Editing a minibinder against an insect single-stranded DNA-binding protein

The target was a single-stranded DNA-binding protein from Neoptera, possibly one domain of it, with this sequence: MKVSFLFIGLNHVTLLGRVGGDPQKRGSEDHPVVLFTLATHTNHKYSSGEFIQKTDWHKICVFKPKLRDCVYNYLKKGQRILVNGRISYNEFKDAEERNILTTTIIADNIIFFQ

The starting binder, 82 residues long, was: GHLSPDEILRRVPPDWDPVALGAGSEDTRRTLERLDREEREAAEAAGGRPTPLKEQILAALPRVPPANRRAVRRALGVPPEQ

Modelled complex:
Amino acid sequence: MKVSFLFIGLNHVTLLGRVGGDPQKRGSEDHPVVLFTLATHTNHKYSSGEFIQKTDWHKICVFKPKLRDCVYNYLKKGQRILVNGRISYNEFKDAEERNILTTTIIADNIIFFQ
Amino acid sequence: GHLSPDEILRRVPPDWDPVALGAGSEDTRRTLERLDREEREAAEAAGGRPTPLKEQILAALPRVPPANRRAVRRALGVPPEQ
């Protein structure tokens, strides 16, 4: 039996944050995906002494059927969650032939709080 | 169902940007700011004790990859273990 390598690298992301909006269903009937954003904060102290919070918005995609249905039906804007997943990059051309690079997190599991 | 998540993502139109999903909207910012303020007030009222939310996150640590557990504790403001 000839079996390819299972994998050669490691791609793992852990994010703890708040849901940025109610999840949306996209894709096709045969290949559905649920999408939402997750906000995480980084605190910065400037030389002025001012303390500023920076927010990053992450695109989260959920493909696993049980998790996808759970997220779509129960996850709400503002809820705190922890996402374990992997980062994925995709490139598209828009109507003007410009390359658009998108970055998403494909969720492997989600821990729901509250 | 023969397509991997990456293959499906290559076919999902790019018009689902974060703003369309609520990222950065004024309503979203106000909602998240309110919730964060409520958390801070609860933590102050707790006088140094963990809030129920912090306790839930700490209890979930065994489900977090080992390499990330210290960072989660740090994000919660919990002292590192000896």

The site lay mostly on the target's strands. Binder helix 1 sat against target C61, F63 and I106, and the following loop reached L35, T37 and K59. Helix 2 crossed target W57 and the basic R18, K77 and R80, while helix 3 covered L16, I111 and F113. All structures and outcomes here were computed, and none was tested by experiment. Each step edited the best design so far, called the current lead, and was compared with it.

In step 1, L32->A was a predicted loss for binding. This helix 2 leucine had rested against target R18 and W57, and with alanine the binder could no longer be placed reliably. Leucine can cover both an indole ring and the aliphatic stem of an arginine, so a lone methyl group probably left too little surface. The edit was discarded.

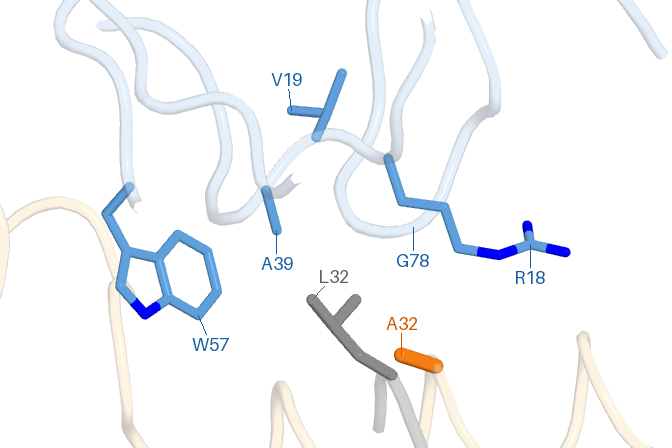
L32->A is shown near target R18 and W57, with the old side chain gray, the new one orange and target residues blue. These views use one predicted model apiece and draw its polar contacts as dashes; some don't hold up in repeat predictions, and the text doesn't count them.

In step 2, modelled engagement of the target by the T31->V variant persisted unchanged. Valine, similar in shape to threonine, lay against target K77 from helix 2 just as before, suggesting that the hydroxyl added little. T31 was retained.

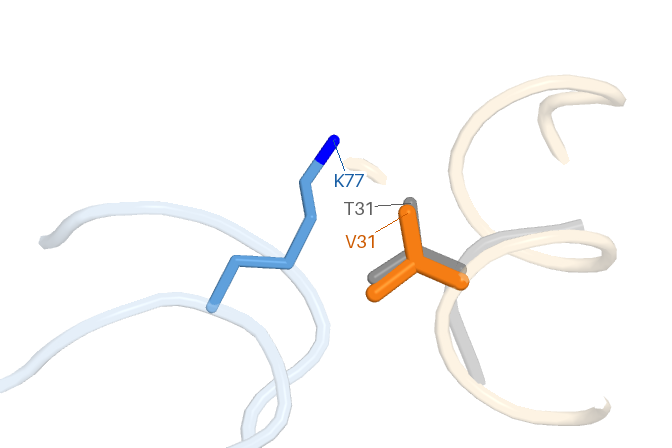
T31->V is shown beside target K77.

With D6->E in step 3, the binder's grip was expected to hold. The longer acid in helix 1 kept the salt bridge to target R86 and exchanged a hydrogen bond to S88 for contact with I106. Either length evidently served, and D6 stayed.

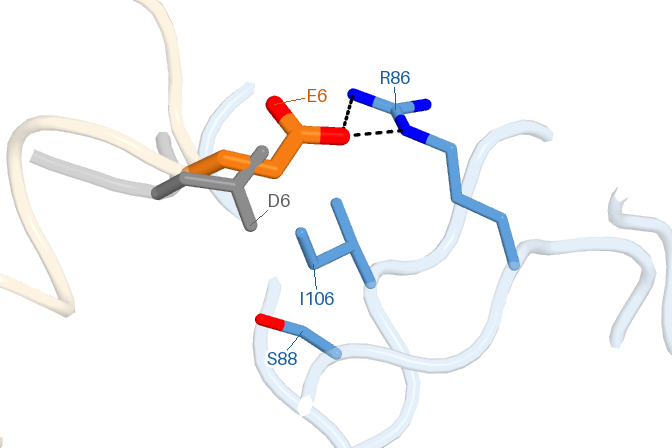
D6->E is shown with target R86, S88 and I106.

Per the model, P5->M in step 4 probably impaired recognition of the target. The helix 1 proline had nestled against target F63 and I106, whereas methionine found no lasting partner. Binder D6, I8 and L9 also lost contacts, although P13 gained some. The compact, rigid ring may have helped seat the whole helix, and it was kept.

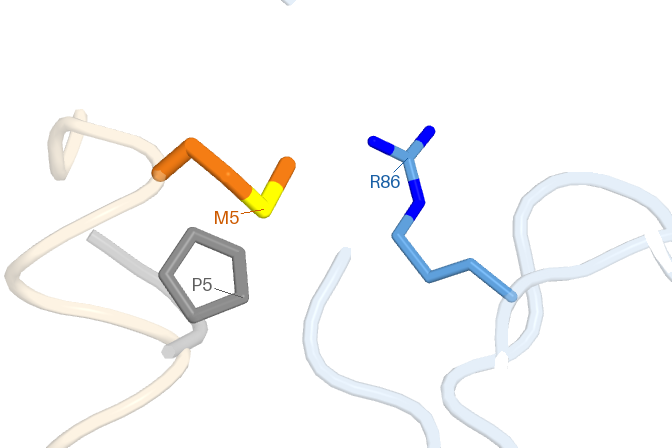
P5->M is shown near target R86, with the old binder laid onto the new pose.

Step 5 examined T31->E, and the predicted result was parity with the current lead. Glutamate formed a salt bridge with target K77, but binder D27 lost its own bridge to that lysine, and L21 and T28 each gave up a contact. The new charge pair seemed merely to replace the old, and it was not adopted.

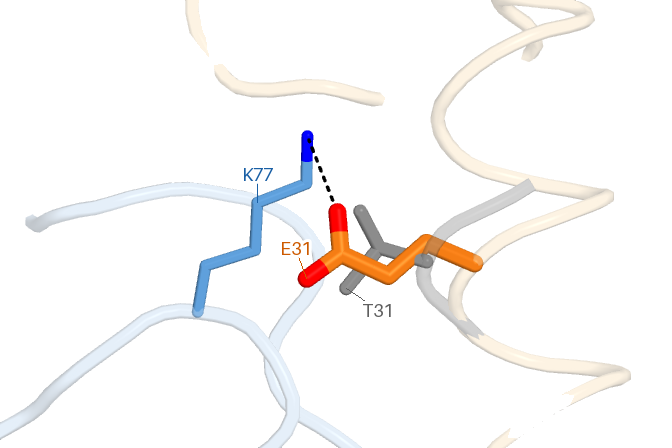
T31->E is shown next to target K77.

In step 6, D36->S was computed to be binding-neutral. The helix 2 aspartate had formed salt bridges with target R18 and R80 and a hydrogen bond with H41, while serine made no consistent contact. Binder E39, which paired with the same arginines in the lead, may have made D36 dispensable. The lead did not change.

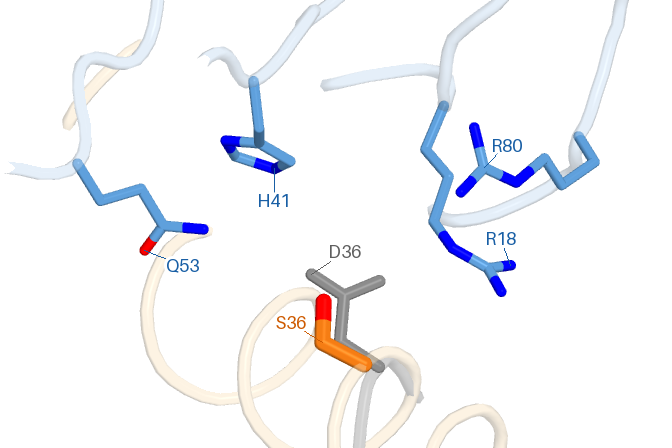
D36->S is shown among target R18, H41, Q53 and R80.

In step 7, predicted engagement by the P13->M variant intensified. This helix 1 proline had no stable contact, but methionine reached target F92. Binder G1 gained a backbone hydrogen bond to target H31, and binder I8 and V12 met V33, while W16 and L21 shed some contacts. A flexible hydrophobic side chain suits an aromatic neighbor, though resettling of the helix may also have contributed. This variant became the current lead.

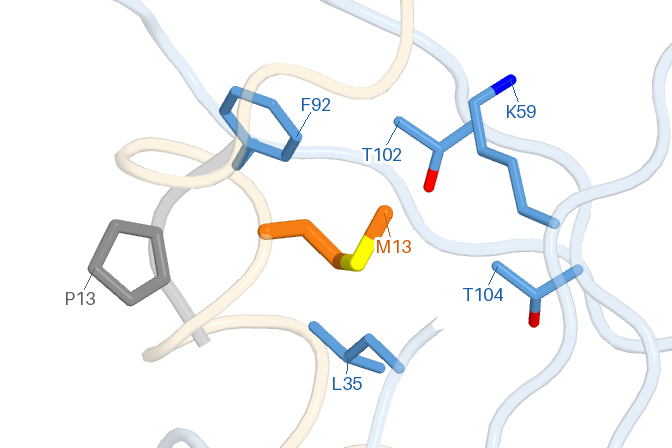
P13->M is shown with target L35, K59, F92, T102 and T104.

Once P14->M was added in step 8, the binder's hold was expected to loosen. Both residues touched target F92 from the end of helix 1. Further along, however, binder W16 lost its hydrogen bond to target Q24 and its contact with F36, despite new contacts for binder M13 and L21. The proline may have positioned the tryptophan's loop, and it remained.

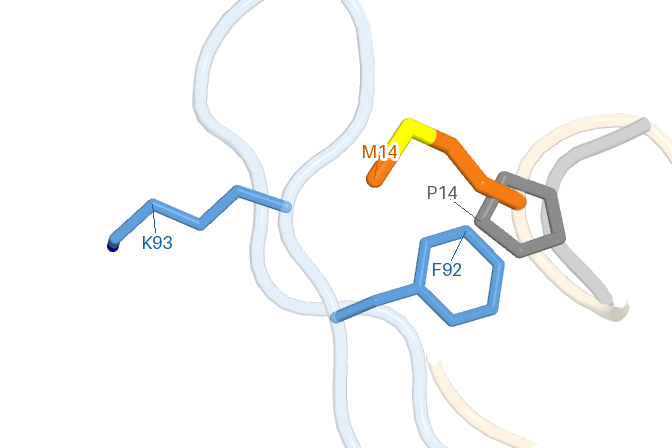
P14->M is shown beside target F92 and K93.

According to the model, binder L35->M in step 9 probably left recognition intact. Methionine in helix 2 still lay against target R18 and G78, though the backbone hydrogen bond to R18 disappeared. Binder D27 and T28 let go of target K77, while binder W16 and L21 gained contacts. The shifts apparently balanced, and leucine stayed.

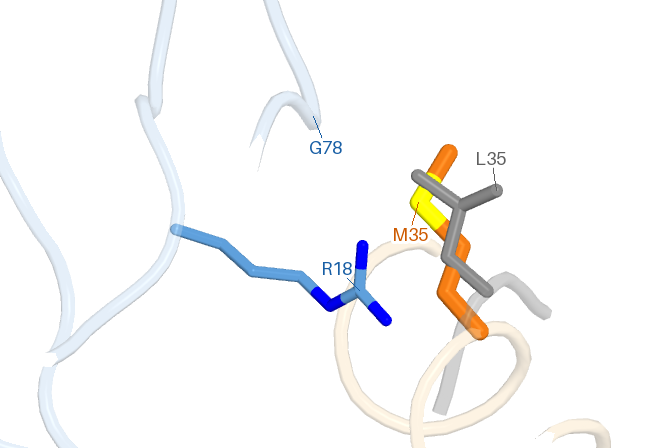
Binder L35->M is shown against target R18 and G78.

Step 10 tested T31->W, which came out level with the current lead in predicted binding. The large ring touched target G78 as well as K77, but D27 and T28 lost their contacts with K77. Since valine, glutamate and tryptophan had all been tolerated without benefit, position 31 appeared to be a permissive edge of the interface. Threonine again remained.

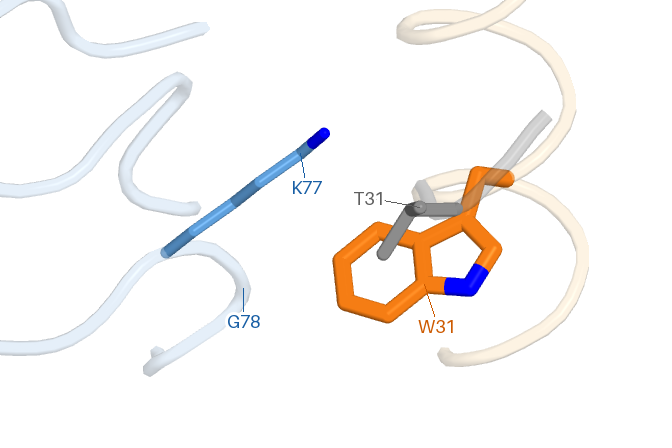
T31->W is shown with target K77 and G78.

In step 11, L21->A was neutral for predicted binding. Alanine at this loop position lost leucine's contact with target Q24, but kept the backbone hydrogen bond to T37 and added one to the backbone of G21. The main chain seemed to matter more here than hydrophobic bulk. The edit was not carried forward.

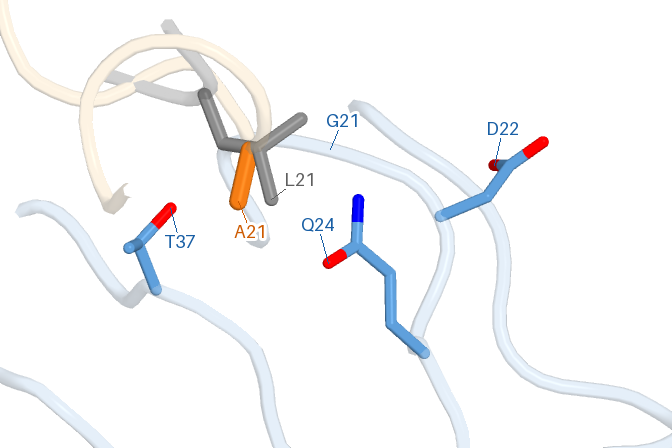
L21->A is shown near target G21, D22, Q24 and T37.

In step 12, computed engagement by the R63->N variant was essentially unchanged. Like arginine, asparagine touched target I111 from helix 3 and made a backbone hydrogen bond to N84. The positive charge thus appeared unnecessary, but the lead stood.

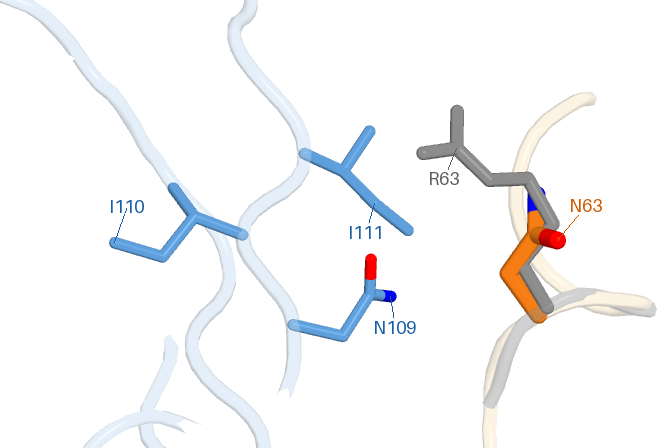
R63->N is shown with target N109, I110 and I111.

With R63->Q in step 13, the binder's hold was predicted to tighten. Glutamine made the same contacts with target N84 and I111 as arginine and asparagine, so the contacts did not explain the gain. Nor could loss of charge alone, since asparagine is also uncharged. Q63 joined M13 in the current lead.

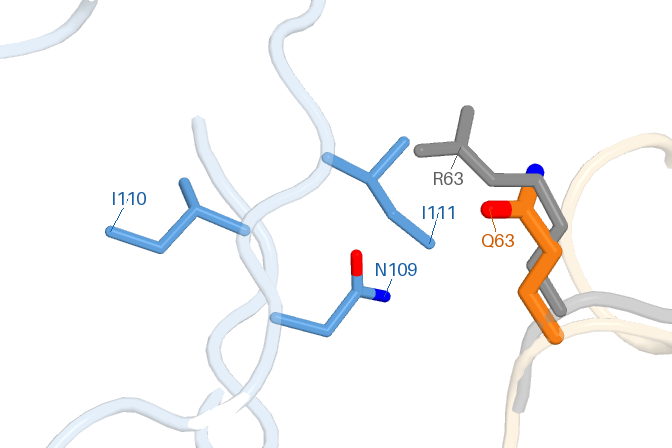
R63->Q is shown with target N109, I110 and I111.

In step 14, the model indicated that W16->F probably weakened recognition. The loop tryptophan had hydrogen-bonded to target Q24 and touched L35, F36, T37 and K59. Phenylalanine kept only L35 and K59, and binder T28 lost its hydrogen bond to target G20. The smaller ring lacks the indole NH and some of its reach, either of which could have mattered. W16 was preserved.

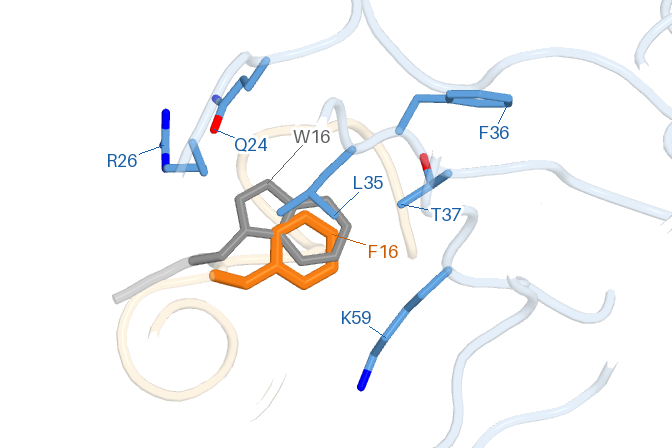
W16->F is shown among target Q24, R26, L35, F36, T37 and K59.

Step 15 examined L21->N + I57->Y + Q63->T, and the result was a predicted gain over the current lead. In the loop, N21 lost contact with target Q24 but made hydrogen bonds with T37 and the backbones of G21 and D22, as suits a small amide beside exposed main chain. In helix 3, Y57 kept isoleucine's contact with target F113, left L16, and lay against R80 while hydrogen-bonding to it. T63 only grazed target I111 and no longer bonded to N84.

Elsewhere, binder D6 and R10 gained contacts with target N90, and M13 traded target F92 for L35, while binder D27 lost its bridge to K77. No single edit could be credited, because none was tried alone. All three entered the current lead.

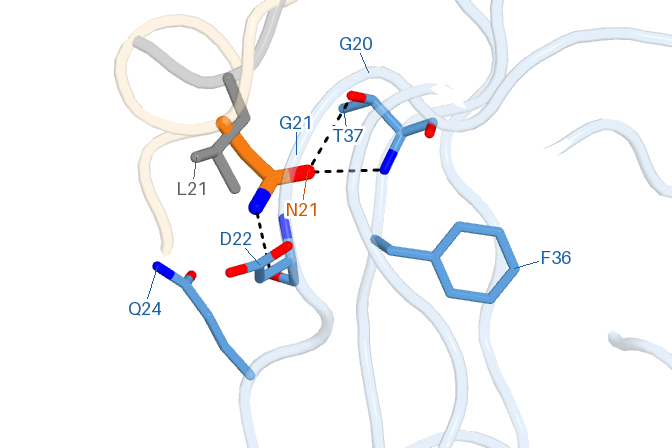
L21->N is shown with target G20, G21, D22, Q24, F36 and T37.

In step 16, E33->D made no appreciable difference to predicted binding. The helix 2 glutamate had only brushed target Q53, and aspartate brushed Q53 and H41. So peripheral a position probably contributed little, and E33 stayed.

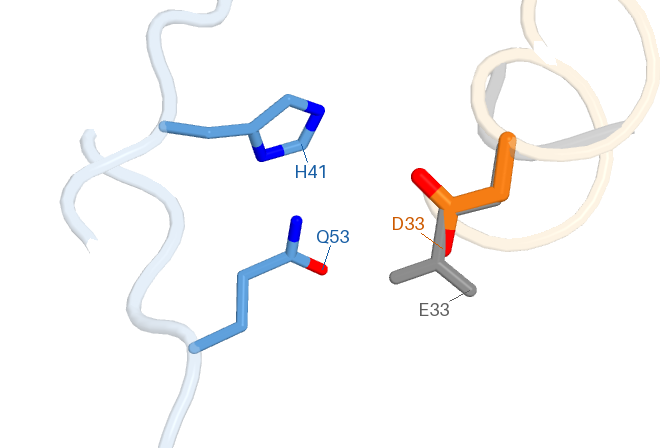
E33->D is shown near target H41 and Q53.

The best design was therefore that of step 15, which differed from the start by P13->M + L21->N + I57->Y + R63->T. Its predicted binding was far better than the start's, and its interface was modelled with confidence. Its sequence was: GHLSPDEILRRVMPDWDPVANGAGSEDTRRTLERLDREEREAAEAAGGRPTPLKEQYLAALPTVPPANRRAVRRALGVPPEQ

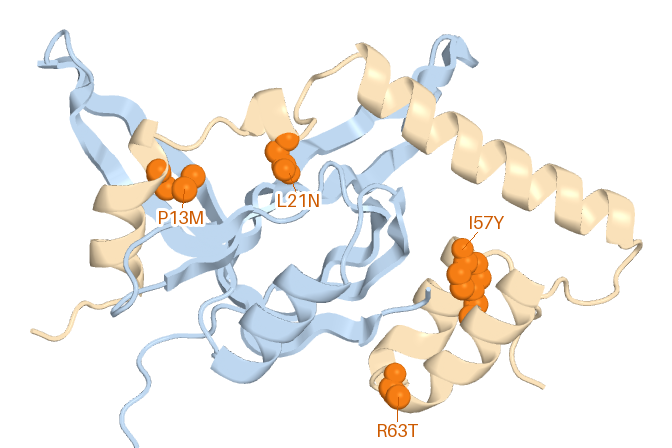
The whole final complex is shown with the target pale blue, the binder pale orange and the side chains that differ from the start as orange spheres.

Against this target, the predictions favored a substantial hydrophobic side chain at binder position 32, over target R18 and W57, and tryptophan at 16, spanning target Q24, L35, F36, T37 and K59. They favored prolines at binder 5 and 14, beside target F63 and F92, and methionine at 13, which ended against target L35, T102 and T104. Asparagine at 21 and tyrosine at 57, offering hydrogen bonds to target T37 and R80, were favored as a set with threonine at 63.

Acids faced target R18 and R80, but the one at binder 36 could be spared, and binder positions 6, 31, 33 and 35 tolerated the replacements tried. The changes to avoid, by these predictions, were shrinking L32 or W16 and replacing P5 or P14 with methionine.